The target is a DNA-binding MarR family transcriptional regulator from Microbacteriaceae.

Target sequence: MKTDAPTSAGDLDTATLLSLAGSLAEGAVIEAVRARGYEVTRAHGYVFQRLLTGDQTITALAADLRITQQGASKHVAELERLGLVSRRVAPDDRRSRIVGLTDAGREVIDAARRARTEFEARVRAIVGDDLLAATRRALAMVLDEGGTSAHIADRSVPLDE

Starting minibinder: SDLDFDVNPKENYKDYTIIEIILIMMRIIHEANGGKDISDEELIKYMKELAKKLGLEKKLEAFVKKYGYQYLIAIYKFFYGPR

Here is the predicted structure of the unmutated complex.
Amino acid sequence: MKTDAPTSAGDLDTATLLSLAGSLAEGAVIEAVRARGYEVTRAHGYVFQRLLTGDQTITALAADLRITQQGASKHVAELERLGLVSRRVAPDDRRSRIVGLTDAGREVIDAARRARTEFEARVRAIVGDDLLAATRRALAMVLDEGGTSAHIADRSVPLDE
Amino acid sequence: SDLDFDVNPKENYKDYTIIEIILIMMRIIHEANGGKDISDEELIKYMKELAKKLGLEKKLEAFVKKYGYQYLIAIYKFFYGPR
């Protein structure tokens, strides 16, 4: 049954711990959405994040996600097929499409928020309030020192509800 | 014996991380077991059986080689264990 792998998380370095904990948190959110029958990917999640700040053009989505317009259009088409977003012609430019969340898309976002709340509660139950607060402070300090706070605000505004 | 796993045959795992795959498998197992507690040994057994059914044996083996079965058990208890 056992292998020669490490037997506890304490044996892992900080970079590995952050990668695994981050993947676990992100995976929990995606799995909660999938449990409701939506076959979304991580890329779809990034599109959702941008749409929570308002309807977006395909061009804006591509720029924000740093992908091609063709790639953004593909993700939008997949989400539209799932009934989670809709497209309309832009009032000022008939060649542009504006993308927005449907009611089903907003329900997916609500499920994702509940999953984040539940994850936080489980982490708190394991480590307690003081250690969780210290951990959050340490991570925030690292992110602020790297100059990413403005970028986080732009991408994470929907997560802060 | 074997659980009746409710798998989506059209599921494409190529865009998923190994953690996402592990979580999907654990949810399938938990639901197939009626949401009841499962022993560590049964979890490992069912993870291997489901990985075989899904064609994900090499991915599961790589995860276990790197992190150990104890981490699989810990993840399962984190999501489905008692509070």
């Amino acid at each position: 049954m056992k292998t020669d792998a490490p037997t506890s998380a304490g044996d892992l370095d900080t970079a590995t711990l952050l990668s695994l904990a981050g993947s676990l948190a992100e995976g929990a959110v995606i799995e909660a959405v999938r449990a409701r029958g939506y076959e979304v990917t991580r890329a779809h999640g990034y599109v959702f994040q941008r749409l929570l700040t308002g309807d977006q053009t395909i061009t804006a989505l591509a720029a924000d996600l740093r992908i091609t317009q063709q790639g953004a259009s593909k993700h939008v088409a997949e989400l539209e097929r799932l009934g989670l977003v809709s497209r309309r012609v832009a009032p000022d430019d008939r060649r542009s499409r504006i993308v927005g969340l449907t009611d089903a898309g907003r329900e997916v976002i609500d499920a994702a928020r509940r999953a984040r709340t539940e994850f936080e509660a489980r982490v708190r139950a394991i480590v307690g309030d003081d250690l969780l607060a210290a951990t959050r402070r340490a991570l925030a300090m690292v992110l602020d020192e790297g100059g990413t706070s403005a970028h986080i605000a732009d991408r994470s505004v929907p997560l802060d509800e | 014996s074997d659980l009746d796993f409710d798998v989506n045959p059209k599921e494409n795992y190529k865009d998923y991380t190994i953690i996402e795959i592990i979580l999907i498998m654990m949810r399938i197992i938990h639901e197939a077991n009626g949401g009841k507690d499962i022993s560590d040994e049964e979890l490992i057994k069912y993870m291997k059986e489901l990985a075989k059914k899904l064609g994900l044996e090499k991915k599961l083996e790589a995860f276990v080689k790197k992190y150990g079965y104890q981490y699989l058990i810990a993840i399962y208890k984190f999501f489905y264990g008692p509070r």

Every structure and binding outcome here is computed, and none has been measured.

## Mutant 1: E41S

When it comes to E41S, predicted binding stays about where it was. This position, in the binder's second helix, makes no lasting contact with the target as glutamate or as serine, which probably explains the indifference. The starting design remains our reference.

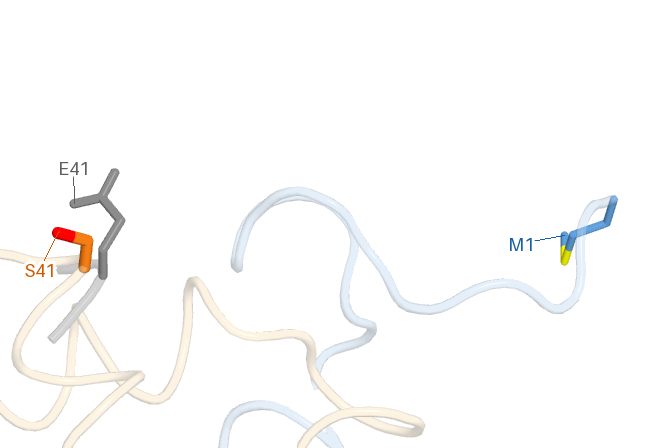
E41S with target M1, showing the old side chain in gray, the new one in orange and the target in blue. Throughout, dashed lines are the polar contacts of just the one model drawn; the text follows the consensus of the predictions, so the two can differ.

## Mutant 2: E11T

The change is E11T, and the computed verdict is strongly stabilizing for binding. In this binder loop, glutamate sits close to another negative charge, target E39. Neutral threonine only grazes E39, and binder Y16 gains a hydrogen bond to that same residue. Relief of charge repulsion is the likely explanation. This mutant becomes the reference.

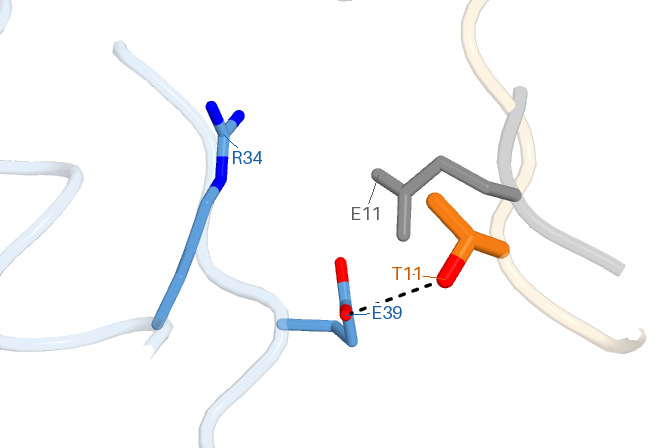
E11T with target residues R34 and E39.

## Mutant 3: F79Y

For F79Y, the prediction is much worse binding. Binder F79, in helix 4, rests against target L24 and A28 and makes a backbone hydrogen bond to target R122. With tyrosine, no reliable bound arrangement emerges. We can only infer that this nonpolar patch has little room, or no partner, for an added hydroxyl.

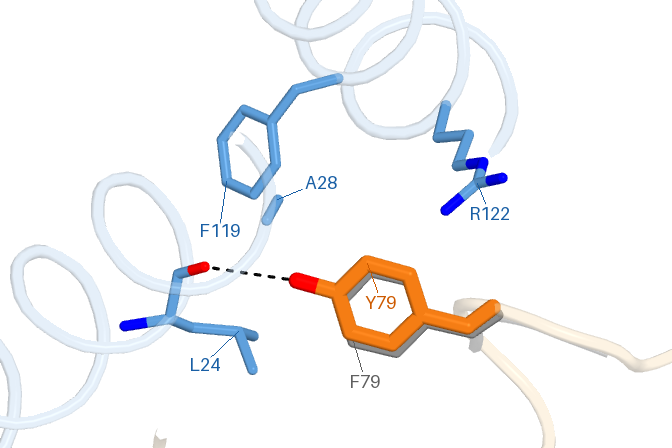
F79Y with target residues L24, A28, F119 and R122.

## Mutant 4: F78D

Carrying F78D, the binder is predicted to bind far worse than the reference. This neighboring phenylalanine nestles among target F119, R122, V123 and I126. The aspartate mutant cannot be placed on the target with confidence. Presumably a short, charged side chain is a poor match for a largely greasy surface, even with an arginine nearby.

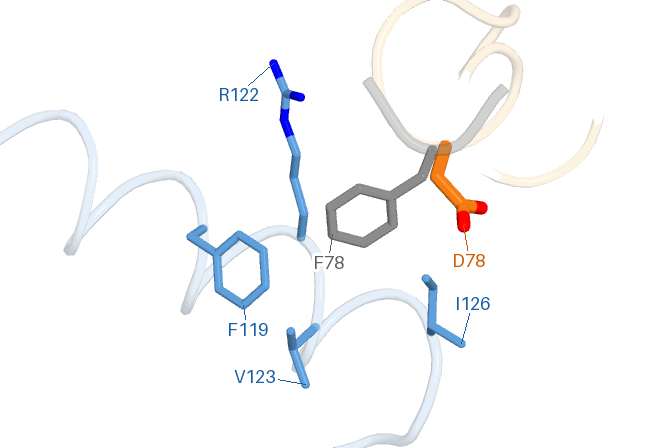
F78D laid onto the reference's pose, with target F119, R122, V123 and I126.

## Mutant 5: F79L

F79L is expected to make a much poorer binder than the reference. Leucine only brushes target A28 and R122, giving up the ring's packing against target L24 and A28. Elsewhere, binder Y16, I19 and E20 lose contacts with target E39, L24 and R34, respectively. Together with F79Y, this suggests that the site needs both the shape of phenylalanine and its nonpolar edge.

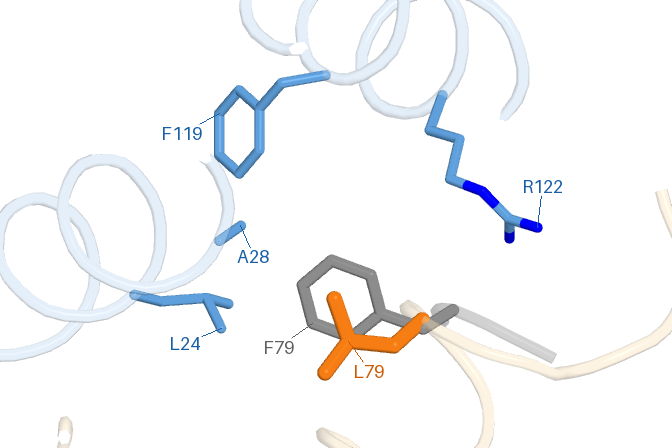
F79L with target residues L24, A28, F119 and R122.

## Mutant 6: I19K

Now, with I19K, predicted binding gets much worse. Binder I19, in helix 1, lies against target S23 and L24. The lysine mutant has no dependable pose to inspect, but it plausibly loses that snug fit and brings a charge into a spot sheltered from water.

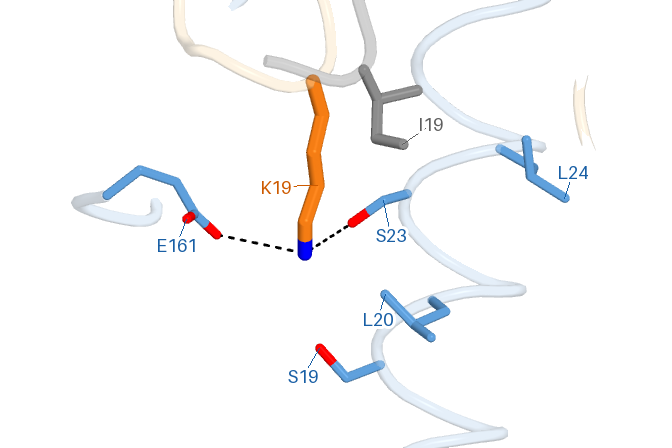
I19K with target residues including L20, S23 and L24.

## Mutant 7: R27L

Our next substitution, R27L, is modelled as strongly destabilizing for binding. From helix 1, binder R27 leans on target E31 and A35 and forms a salt bridge with E31. With leucine, the binder's placement becomes uncertain. Leucine can offer packing but cannot pair with an acid, so the lost charge is a reasonable suspect.

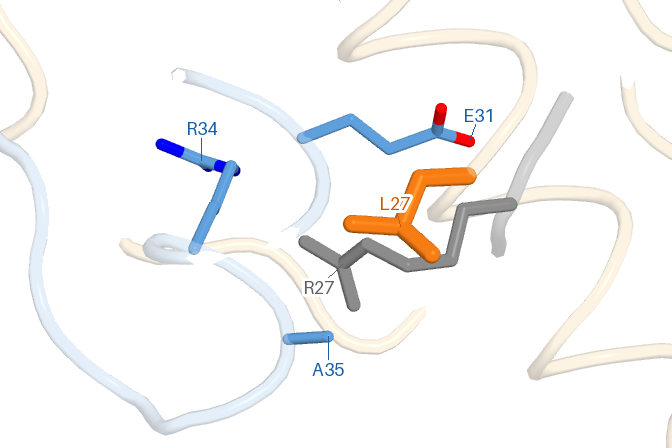
R27L with target residues E31, R34 and A35.

## Mutant 8: I19S

For I19S, the computed call is far worse. Serine still touches target S23, but the contact that isoleucine makes with target L24 is gone. Since a long, charged residue and a small, polar one both fare badly here, hydrophobic bulk seems to be what counts.

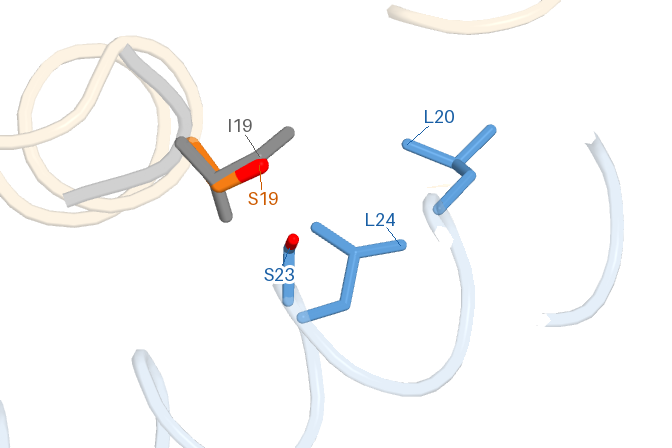
I19S with target residues L20, S23 and L24.

## Mutant 9: L23K

With L23K, the binder is expected to bind much more weakly than the reference. Binder L23, also in helix 1, covers target G27, where the lack of a side chain allows a close approach. Lysine yields no convincing complex, perhaps because such tight quarters cannot accommodate a charge. Our reference still carries E11T alone.

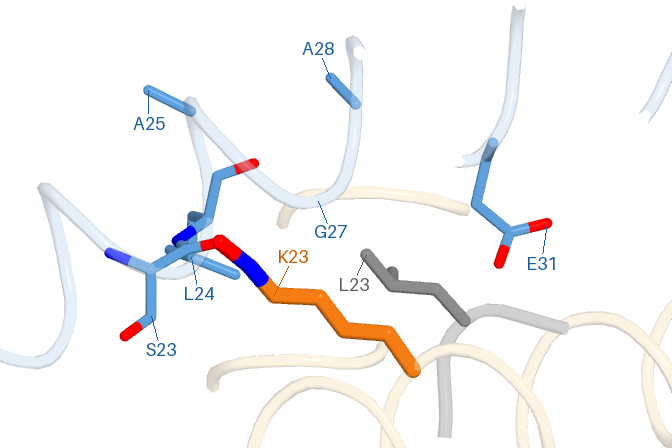
L23K with target residues including L24, G27, A28 and E31.

## Mutant 10: Y71I

Y71I is predicted to make a better binder than the reference. In binder helix 4, the tyrosine hydrogen-bonds to the backbone of target S8 and A9 and contacts target A9 and L12. Isoleucine gives up those bonds and sits against S8, A9 and L12. A compact hydrophobe may fit this stretch more comfortably, though the contacts alone do not explain the gain. We carry E11T+Y71I forward.

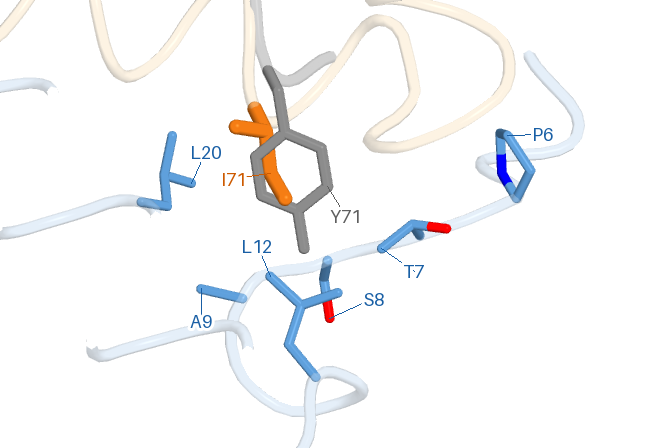
Y71I with target residues including S8, A9 and L12.

## Mutant 11: E20W

When we turn to E20W, modelled binding gets much worse. Binder E20, in helix 1, forms salt bridges with target R34 and R42. Tryptophan trades them for packing against target E26, I30, T41 and R42, and the binder shifts. Binder Y67 gains contact with target T16, but binder I24 and R27 lose their packing against target E31, as does binder F79 against target F119. Lost charge pairing and added bulk probably both contribute.

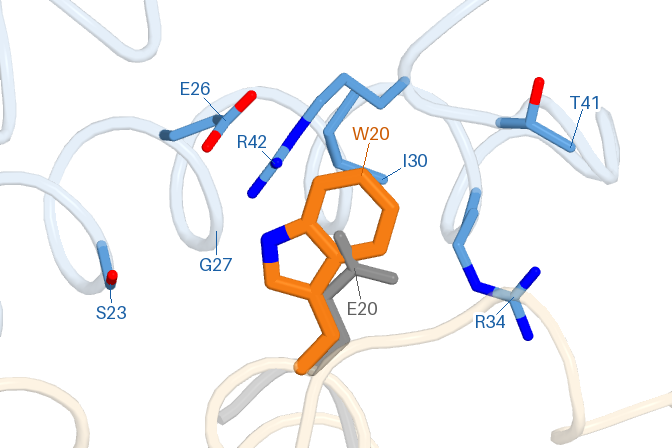
E20W with target residues including E26, I30, R34, T41 and R42.

## Mutant 12: D15K

The change is D15K, and the computed verdict is stabilizing for binding. Aspartate in this binder loop has no consistent partner, whereas lysine lies along target T41 and forms a salt bridge with target E78. Binder N8 and T11 also gain hydrogen bonds to target E39, and binder Y16 to target R34. These gains apparently outweigh binder I19 losing contact with target L24 and binder E20 losing its bridge to target R34. The reference is now E11T+D15K+Y71I.

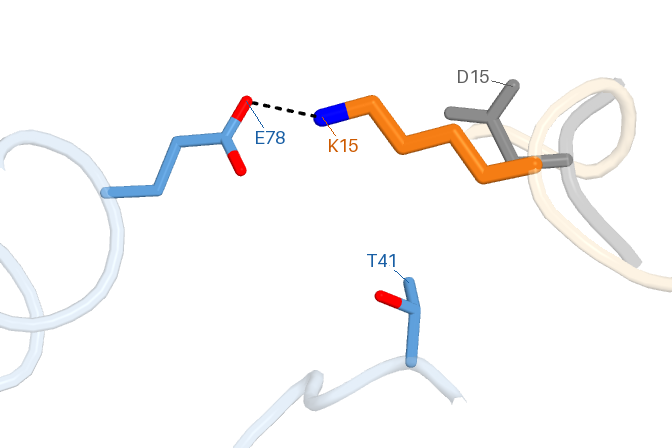
D15K with target residues T41 and E78.

## Mutant 13: F78L

For F78L, the prediction is worse binding. Where phenylalanine presses into target F119, R122, V123 and I126, leucine only skims F119, R122 and I126. Binder I19 regains target L24, but that evidently does not compensate. The penalty is milder than with aspartate, suggesting that nonpolar character helps and a full ring helps more.

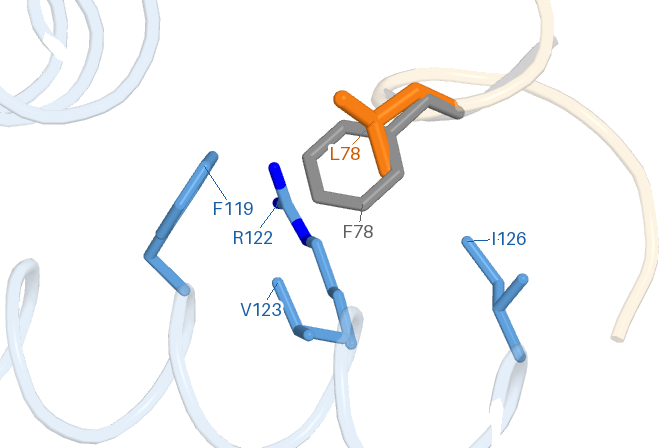
F78L with target residues F119, R122, V123 and I126.

## Mutant 14: Y67P

Carrying Y67P, the binder is modelled as binding far worse than the reference. Tyrosine in binder helix 3 rests on target T16 and L20, while proline keeps no stable contact. The binder moves, and its distant Y16 loses its hold on target R34 and the backbone of target V40. Proline lacks a backbone hydrogen-bond donor, so it may distort the helix as well as remove packing.

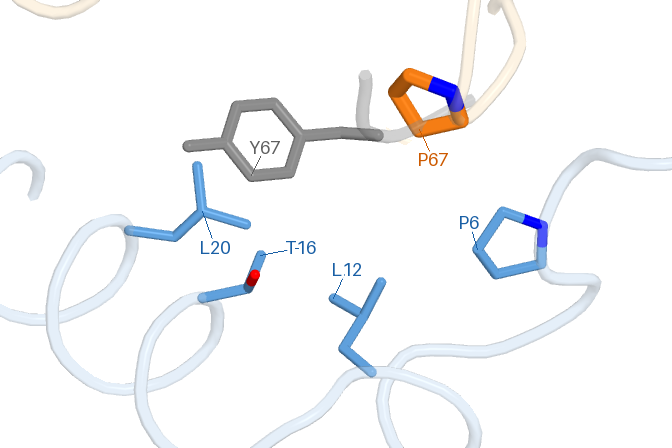
Y67P with target residues P6, L12, T16 and L20.

## Mutant 15: L23Y

L23Y is expected to make a much poorer binder than the reference. Tyrosine keeps leucine's contacts with target L24 and G27, adds target A28 and hydrogen-bonds to the L24 backbone. Yet binder N8, K15 and Y16 lose their polar links to target E39, E78 and the V40 backbone, respectively. The larger ring may pry that loop away. As with lysine, a longer side chain with a polar tip seems ill suited here, and the reference stands.

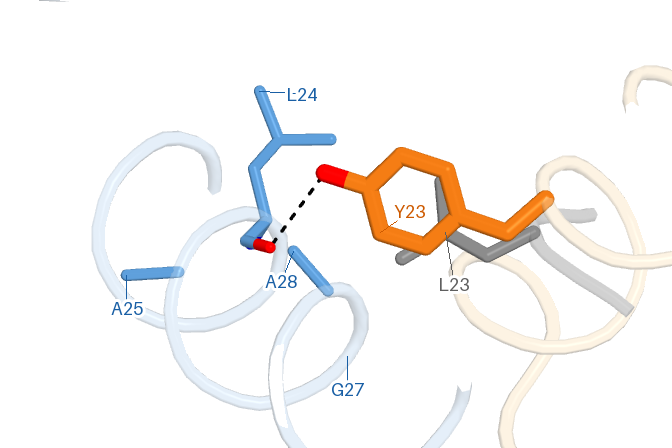
L23Y with target residues L24, A25, G27 and A28.

## What the predictions favor

The best design overall carries E11T+D15K+Y71I. Its complex is modelled with confidence, and it is predicted to bind far better than the start.

Final sequence: SDLDFDVNPKTNYKKYTIIEIILIMMRIIHEANGGKDISDEELIKYMKELAKKLGLEKKLEAFVKKYGYQILIAIYKFFYGPR

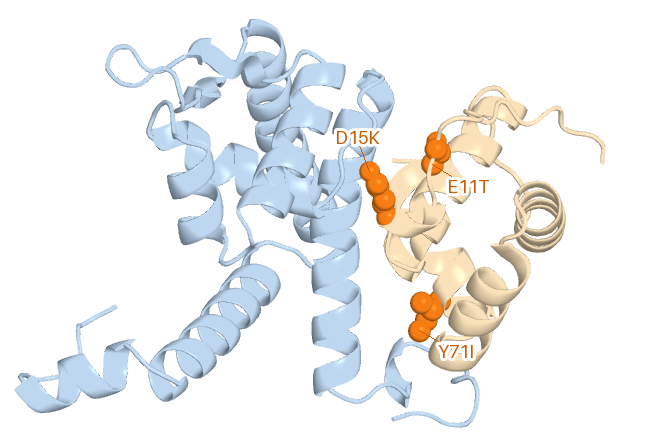
The whole final complex, with the target in pale blue, the binder in pale orange and the side chains of E11T+D15K+Y71I as orange spheres.

So what does this target want? First, the predictions favor well-fitted hydrophobic side chains. Binder I19 and L23 supply aliphatic packing along the target helix bearing L20, S23, L24 and G27. Binder positions 78 and 79 favor phenylalanine, against the target surface around A28, F119, V123 and I126. Binder Y67 covers target T16 and L20, and isoleucine at binder position 71 suits target A9 and L12.

Second, they favor complementary polar groups around that core. Binder K15, E20 and R27 pair with target E78, R42 and E31, respectively, while the binder's neutral N8, T11 and Y16 hydrogen-bond to target E39.

They disfavor an acid beside target E39, charged or polar replacements in the core, smaller stand-ins for the two phenylalanines, the loss of the charges at binder positions 20 and 27, and proline at 67. They also count against large rings at binder positions 20 and 23, where new local contacts come with losses elsewhere in the interface.